User: The target is an HPr family phosphocarrier protein from a Planctomycetales bacterium, and the binder is an antibody Fv.

Target sequence: MASKSGSRIVTVTNPEGLHLRPANALASLAKDFSSAVQVSHRGETVDGKSIMSLATLGAGQGVRLTIFATGEDAEEALDAIEALFADGFGENHDQTQETNQTQVGNDP

Starting design: VH: EVQLVESGPALVKPTQTLTLTCSFSGFSLSTEPLFVSWIRQPPGKALEWLALIFESGDVRYITYSSSLKTRLTISKDTSKSQVVLTMTNMDPVDTATYYCARVTIDDDGTSMPFDLWGRGTLVTVSS VL: QPVLTQPPSASGTPGQRVTISCSGSSSDTRILGVSWYQQVPGTAPKLLIYGNDKRPSGVPDRFSGSKSATSASLAISGLQSEDEADYYCAAPIPTSPDFTVFGGGTKLTVL

In silico complex, binder last:
Amino acid sequence: MASKSGSRIVTVTNPEGLHLRPANALASLAKDFSSAVQVSHRGETVDGKSIMSLATLGAGQGVRLTIFATGEDAEEALDAIEALFADGFGENHDQTQETNQTQVGNDP
Amino acid sequence: EVQLVESGPALVKPTQTLTLTCSFSGFSLSTEPLFVSWIRQPPGKALEWLALIFESGDVRYITYSSSLKTRLTISKDTSKSQVVLTMTNMDPVDTATYYCARVTIDDDGTSMPFDLWGRGTLVTVSS
Amino acid sequence: QPVLTQPPSASGTPGQRVTISCSGSSSDTRILGVSWYQQVPGTAPKLLIYGNDKRPSGVPDRFSGSKSATSASLAISGLQSEDEADYYCAAPIPTSPDFTVFGGGTKLTVL
């Protein structure tokens, strides 16, 4: 079946990067759409509907990712995902981070 | 069988620091991911999320309620299979039942937030 | 501050279908990955629904969930007397750094 497909380049803008909470938000948003969603970083492509696959990408602030979507609602999925990245997952405003490797969190 | 049990003081005076412990049984923190949250419920009122700690291998993530983050600290005590929450400057409005709860991830990669809860511990802050 | 809105109460008679709604504080507030909890008075909450519409093992299929971009619904079909409890939704909201936000709760009465 020839499904709609597309891609977008997004930038991780939030100071803490694509850690567990933003990964959960992204996976949950992607699950609102029937389209398959994939996220590509450093030549690695992962399921955009899997919280742990996303959290393990190691995508810190400033990282560019390619989001692929395939399905009837692919454009709507890409639009929504692009907006989520543009808003920094609601984390752009005042975060001080504490992590022990590639993970960044929302700490006081 | 996995169980979570909260412990801590039943009574705290205003301005004191509350320390709560979530103890795990049937689950090893040295070999399994930690994915635990604290939630509270004032008597007769709604649930309120407080804090979350995730640890798996070298990966660690901690986050706090944005409205309470200056008062909260969550940490892991691996040697005791415990998670510890501290909350500073307690006030009578902080009187609540405090729960620890587990998050798991299903086979599809979907989070199951709070699929297991402790029984809760009532903390009264008396002025 | 983001808040999830639920009706404070709901009711039904045994055998009927009841729905409980959950929405953000405004019509434009998107919610993500909705979960639902049942709390019998005096007990800890129990997970009924996660990921909008998924049931954990052991939850009967008469409990079902659904979601639009900005609102969610828990449906209970074949209502039973033991369904009398408080029900809470919870979800991440894209504009909040909190891991999840709870709704205010709905007290369900079985008549």
């Amino acid at each position: 079946m020839a499904s709609k497909s597309g891609s977008r380049i997004v930038t991780v803008t939030n100071p803490e990067g694509l850690h567990l909470r933003p990964a959960n938000a992204l996976a949950s948003l992607a699950k609102d759409f029937s389209s398959a969603v994939q996220v590509s970083h450093r030549g690695e492509t992962v399921d955009g509907k899997s919280i742990m696959s996303l959290a393990t990408l190691g995508a810190g602030q400033g990282v560019r990712l390619t989001i692929f979507a395939t399905g009837e609602d692919a454009e709507e999925a890409l639009d929504a995902i692009e907006a989520l990245f543009a808003d920094g997952f609601g984390e752009n405003h005042d975060q001080t981070q504490e992590t022990n490797q590639t993970q960044v969190g929302n700490d006081p | 069988e996995v169980q979570l049990v909260e412990s801590g003081p039943a009574l705290v005076k205003p301005t004191q620091t509350l320390t709560l412990t979530c103890s795990f049984s049937g689950f090893s923190l040295s070999t399994e991911p930690l994915f635990v949250s604290w939630i509270r419920q004032p008597p007769g009122k709604a649930l309120e999320w407080l804090a979350l700690i995730f640890e798996s291998g070298d990966v660690r993530y901690i986050t706090y309620s944005s409205s309470l983050k200056t008062r909260l600290t969550i940490s892991k005590d691996t040697s005791k299979s415990q998670v510890v929450l501290t909350m500073t400057n307690m006030d009578p409005v902080d009187t609540a039942t405090y729960y620890c709860a587990r998050v798991t991830i299903d086979d599809d990669g979907t989070s199951m937030p709070f699929d297991l809860w402790g029984r809760g511990t009532l903390v009264t802050v008396s002025s | 501050q983001p808040v999830l809105t639920q009706p404070p109460s709901a009711s039904g008679t045994p055998g009927q279908r009841v729905t409980i709604s959950c929405s953000g504080s405004s019509s434009d507030t998107r919610i993500l990955g909705v979960s639902w909890y049942q709390q019998v008075p005096g007990t800890a909450p129990k997970l009924l629904i996660y990921g909008n519409d998924k049931r954990p093992s052991g939850v009967p299929d008469r409990f079902s969930g659904s979601k639009s971009a900005t609102s969610a619904s828990l449906a209970i079909s074949g209502l039973q007397s033991e369904d009398e409890a408080d029900y809470y939704c919870a979800a991440p909201i894209p504009t909040s750094p909190d891991f999840t936000v709870f709704g205010g709760g709905t007290k369900l009465t079985v008549l």

How does the antibody sit?

Model: The structures and binding changes here all come from computation, and none is an experimental observation. Numbering runs sequentially along each chain.

The heavy chain covers a hydrophobic patch: F35, F54 and Y61 surround target L20, while I105 lies against target I51 and M52. Heavy G109 makes a backbone hydrogen bond with target I51. Light L32 rests on target A25 and L29 in a helix, and light R30 and K67 form salt bridges with target D32. In CDR-L3, light P94 and S96 hydrogen-bond to target G90 and R21, respectively.

User: What does light P94L do?

Model: It is predicted to bind more weakly, so the starting design remains the parent. Leucine reaches target L84, but the backbone bond to target G90 disappears, as does heavy S111's bond to target N24. The hydrophobic contact apparently cannot repay those losses.

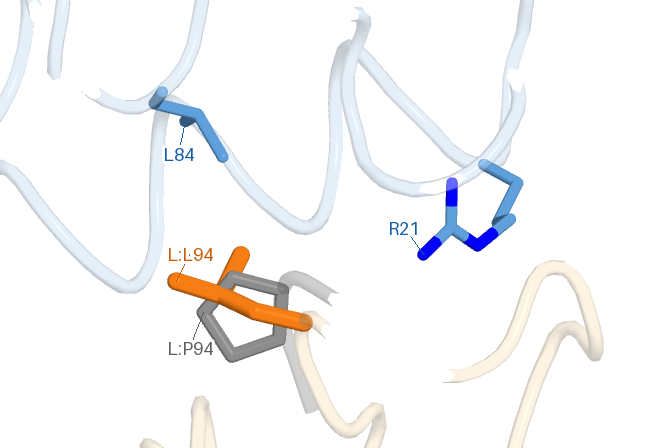
Light P94L near target R21 and L84, with the old side chain gray, the new one orange and target residues blue. The close-ups each come from a single predicted structure, whose polar contacts are dashed; some don't hold up in repeat predictions, and the text doesn't count them.

User: What about heavy D108E + light F99Q?

Model: The pair is predicted to impair binding greatly. In the parent, heavy D108 grazes target K31 and K49, and light F99 grazes target R21 and N24. The new design has no reliable pose, so contacts cannot explain the loss or assign it to either edit.

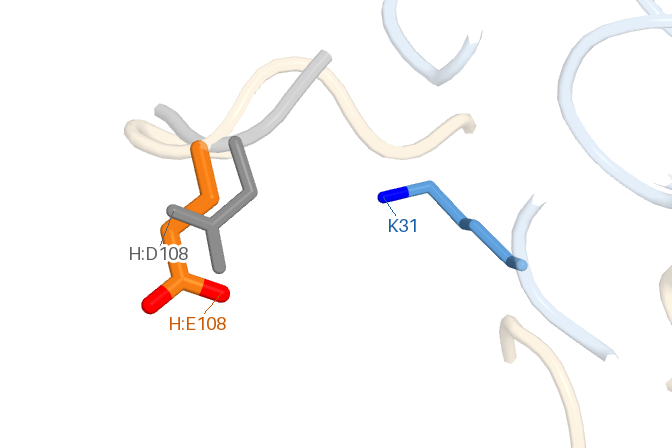
Heavy D108E near target K31, with the variant laid onto the parent's pose.

User: And light L32M, in CDR-L1?

Model: It is predicted to bind more weakly. Methionine keeps target A25 and L29 and adds S28, but the pose shifts. The compact, branched leucine may fit this helix face better than a longer, flexible chain.

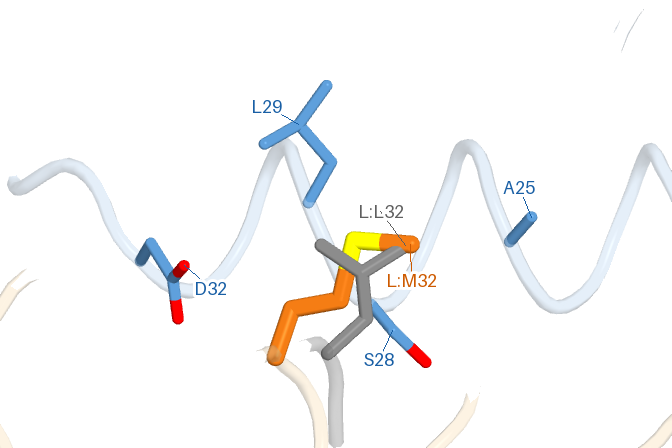
Light L32M beside target A25, S28, L29 and D32.

User: How does heavy D108T + light T95A fare?

Model: Predicted binding is about the same, and the parent stays. Threonine skims target K31 and K49 as aspartate did, while alanine gives up faint contacts with target D87 and G90. Both positions seem peripheral, and heavy 108 appears not to need its charge.

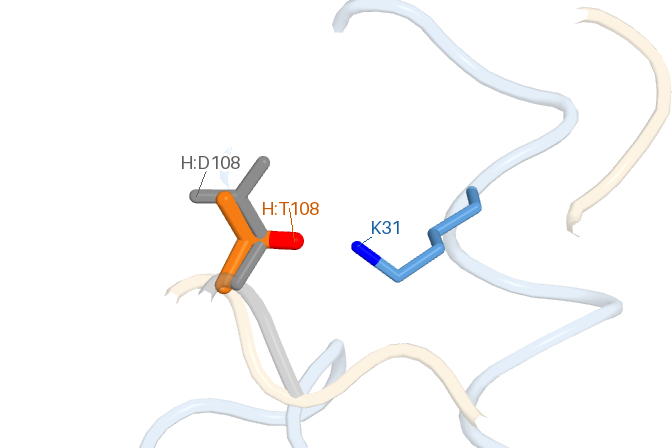
Heavy D108T beside target K31.

User: What happens with heavy R60K + light P97L?

Model: This design is predicted to bind more tightly and becomes the parent. Heavy 60, in CDR-H2, trades a glancing contact with target Q103 for one with V104. Light L97 packs against target E91, which proline only brushed. Light P94's backbone bond also moves from target G90 to R21. Neither edit can be credited alone.

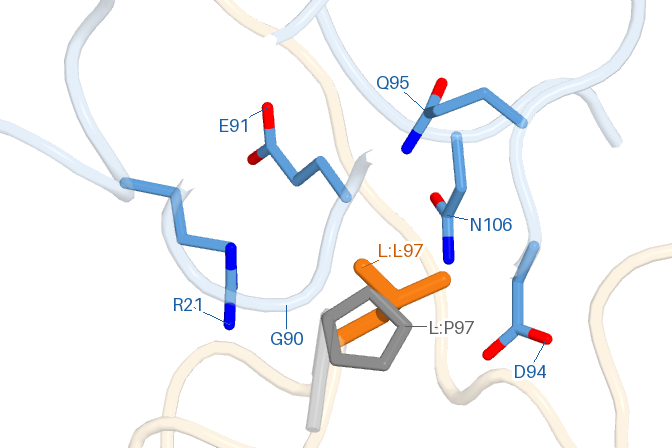
Light P97L among target residues including R21, G90 and E91.

User: What of heavy L52Y + light P94G?

Model: Together they are predicted to bind far more weakly. Tyrosine presses on target L20, which leucine hardly reached, and glycine loses the backbone bond to target R21. The pose shifts, bringing heavy Y61 onto target A55. Crowding in CDR-H2 or a looser CDR-L3 could be responsible.

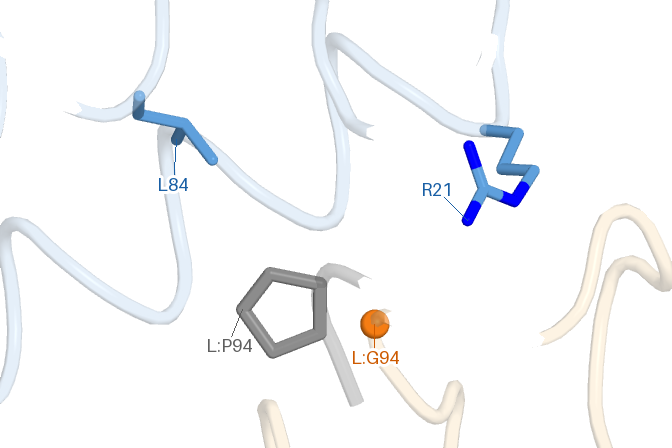
Light P94G near target R21 and L84.

User: What does light P94L do on the present parent?

Model: Here it is predicted to improve binding, and it is carried forward. Leucine again reaches target L84, with a shift in pose, but this time the backbone bond, now to target R21, survives. With heavy K60 and light L97 present, the hydrophobic contact seems to come without its earlier cost.

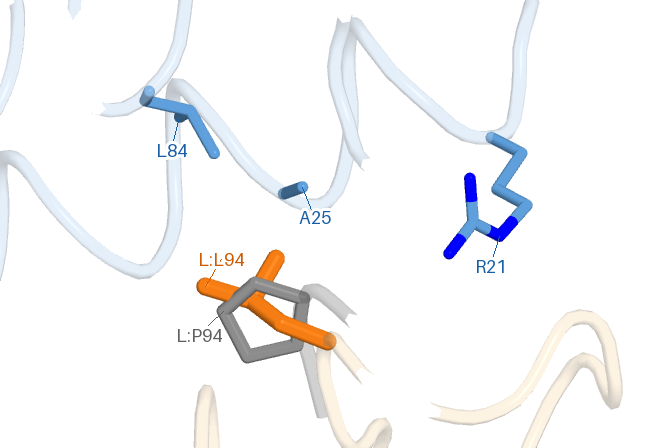
Light P94L with target R21, A25 and L84.

User: And light P92L, in the same loop?

Model: It is predicted to bind more tightly, making this the new parent. Proline scarcely met target N24, whereas leucine packs against both N24 and A25. Light F99 also settles onto target L20 and R21, although light L94 loses its bond to R21. Fuller nonpolar coverage of the helix probably outweighs that loss.

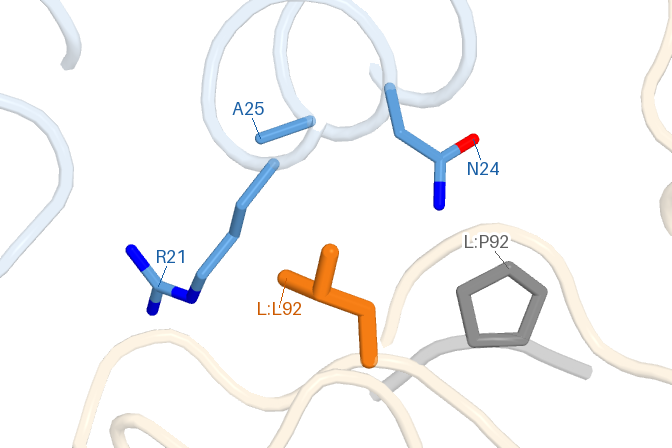
Light P92L with target R21, N24 and A25.

User: What about its neighbor, light I93Q?

Model: Predicted binding hardly changes, so it is not kept. Both side chains only graze target R21, which may be why polarity matters little here.

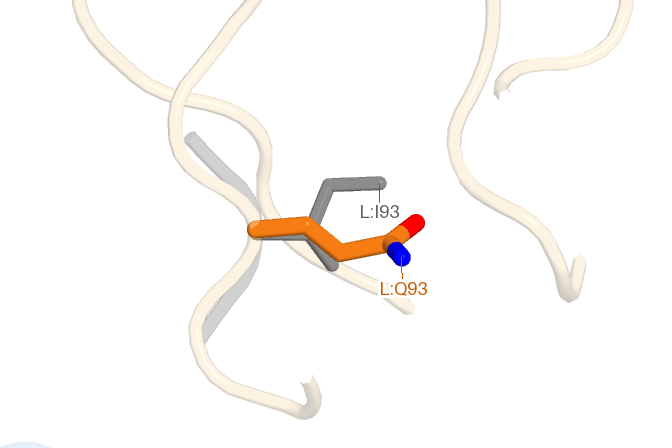
Light I93Q, with no target residue close enough to draw.

User: How does light I31L + light L97P compare?

Model: It is predicted to bind about as well as the parent, which stays. Either residue at light 31 just brushes target D32. Proline at light 97 gives up packing on target E91, but it and light D98 gain backbone bonds to target R21, plausibly an even trade.

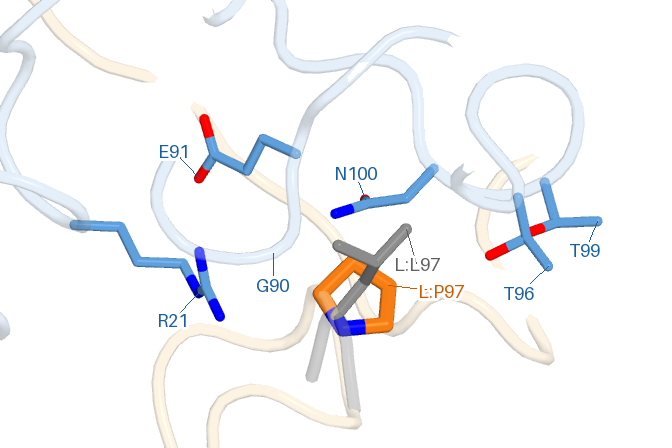
Light L97P near target R21, G90 and E91.

User: What comes of heavy G109N + light L92G?

Model: The pair is predicted to impair binding severely. Asparagine, in CDR-H3, lies against target S50 but loses the backbone bond to I51, and glycine at light 92 abandons target N24 and A25. The pose shifts and heavy I105 leaves target I51. New contacts with target T56 and K31 apparently cannot compensate. Removing the useful leucine is a likely cause, but the edits are not separated.

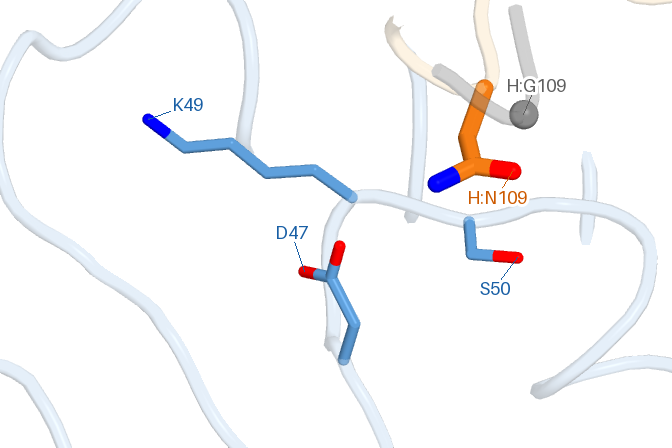
Heavy G109N near target D47, K49 and S50.

User: What does heavy V59I do?

Model: It leaves predicted binding essentially unchanged and is not kept. The extra carbon turns a faint touch on target T56 into packing, seemingly too small a gain to matter.

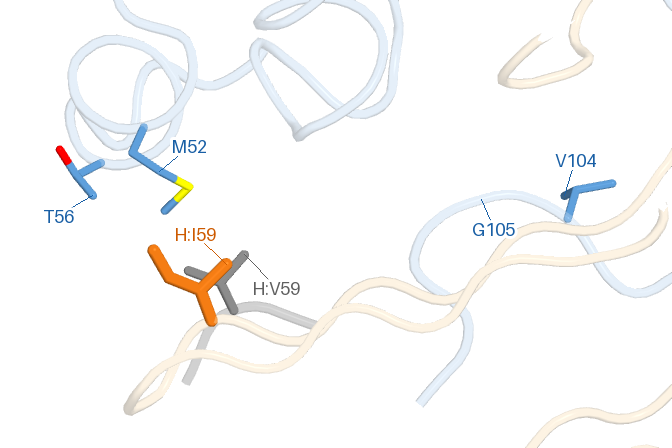
Heavy V59I near target M52, T56, V104 and G105.

User: And light L97T?

Model: Predicted binding is again similar, and the parent stays. Threonine exchanges packing on target E91 for packing on target D94, and both it and light D98 make backbone bonds to target R21. This position seems to have several comparable ways of meeting the target.

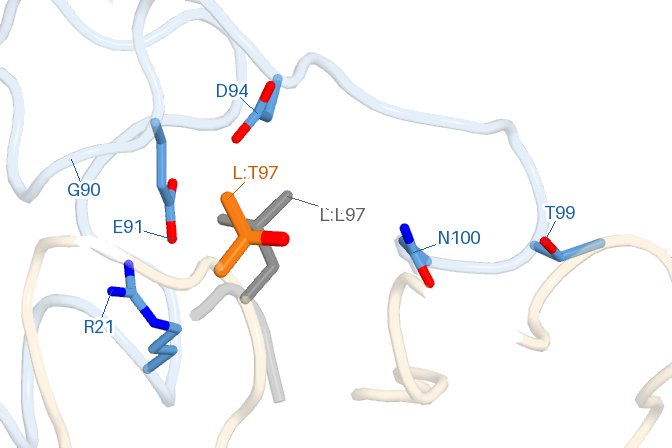
Light L97T among target residues including R21, E91 and D94.

User: What if heavy V59I + light L97P are combined?

Model: The design is predicted to bind much like the parent and is not adopted. Isoleucine packs on target T56, and proline again swaps target E91 for backbone bonds to R21. Since heavy V59I alone is neutral, leucine at light 97 looks dispensable in this parent.

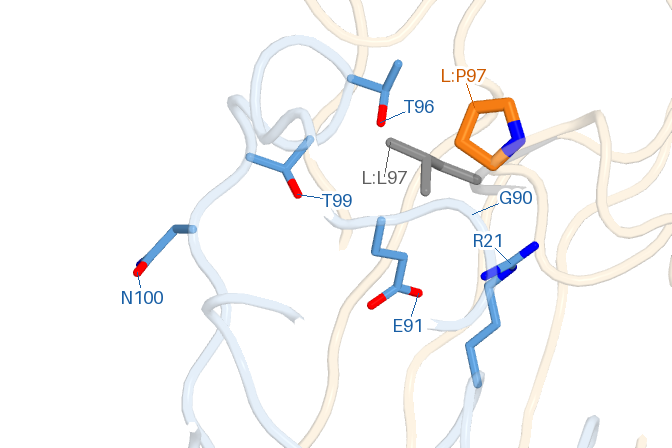
Light L97P with nearby target residues including R21, E91 and N100.

User: How about heavy G109Q + light L94P?

Model: Predicted binding stays about level, so the parent stands. Glutamine loses the backbone bond to target I51 but packs on and hydrogen-bonds to target S50 and M52. Proline gives up target L84 and F89 and regains the bond to R21. Heavy I105 leaves target I51, and heavy T110 leaves target K31. That lysine gains a bond to heavy D108's backbone and escapes the like charge of light K54. Gains and losses may cancel, and glycine is evidently not essential at heavy 109.

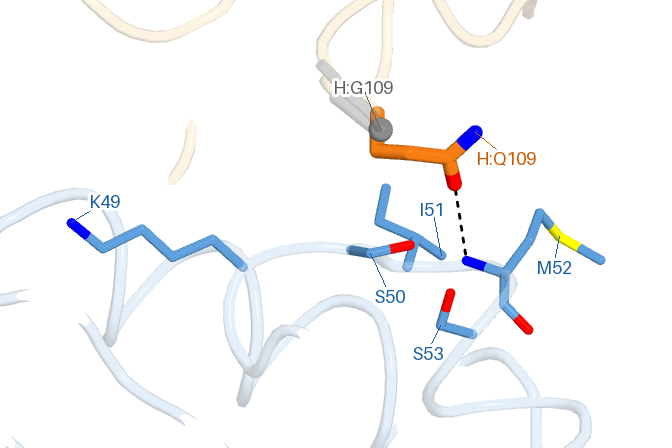
Heavy G109Q beside target K49, S50, I51, M52 and S53.

User: What does light R30W do?

Model: It is predicted to bind far more weakly. Arginine, in CDR-L1, packs on target L29 and pairs with target D32. Tryptophan makes no lasting contact, and the antibody adopts a different pose. An uncharged ring cannot replace that salt bridge, which probably helps hold the antibody in register.

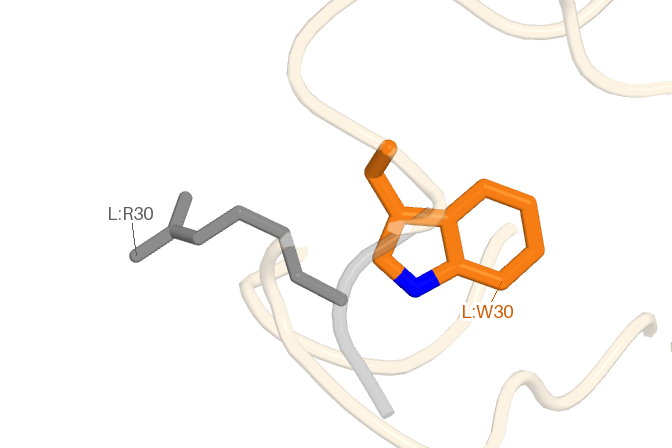
Light R30W, with the parent laid onto the new pose and no target residue close enough to draw.

User: Which design is best overall?

Model: The one carrying heavy R60K + light P92L + light P94L + light P97L. It is predicted to bind far more tightly than the starting design, with a confidently modelled interface.

Its sequence: VH: EVQLVESGPALVKPTQTLTLTCSFSGFSLSTEPLFVSWIRQPPGKALEWLALIFESGDVKYITYSSSLKTRLTISKDTSKSQVVLTMTNMDPVDTATYYCARVTIDDDGTSMPFDLWGRGTLVTVSS VL: QPVLTQPPSASGTPGQRVTISCSGSSSDTRILGVSWYQQVPGTAPKLLIYGNDKRPSGVPDRFSGSKSATSASLAISGLQSEDEADYYCAALILTSLDFTVFGGGTKLTVL

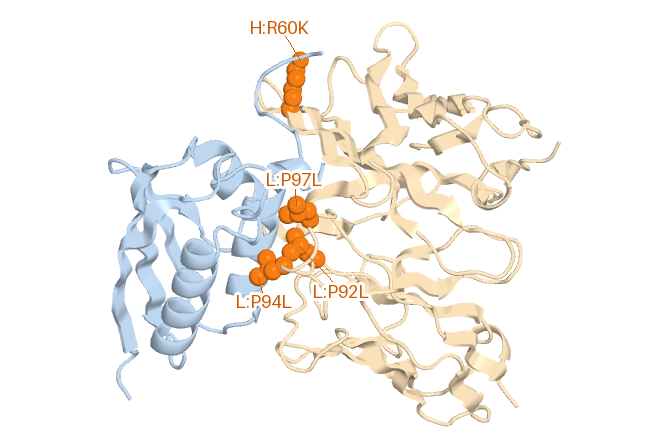
The whole final complex, with the target pale blue, the binder pale orange and side chains that differ from the start as orange spheres.

User: What does this target want from a binder?

Model: The predictions favor nonpolar coverage of its helices, held in place by charge pairing. Aromatic heavy F35, F54 and Y61 surround target L20, and heavy I105 covers target I51 and M52, though no edit tests these directly. Light R30 and K67 supply positive charge to target D32.

Leucine is favored at light 32, on target A25, S28 and L29, and at light 92, on target N24 and A25, with light F99 packing alongside. At light 94 it reaches target L84 and F89, but its benefit depends on the surrounding sequence. Light 93 and 97 and heavy 59 tolerate the alternatives tried.

The predictions argue against tryptophan at light 30 and methionine at light 32. Glycine at light 92 or 94, tyrosine at heavy 52, asparagine at heavy 109, glutamate at heavy 108 and glutamine at light 99 warrant caution, though each appears only in a pair. Added contacts tend not to help when they displace the pose and cost existing hydrogen bonds.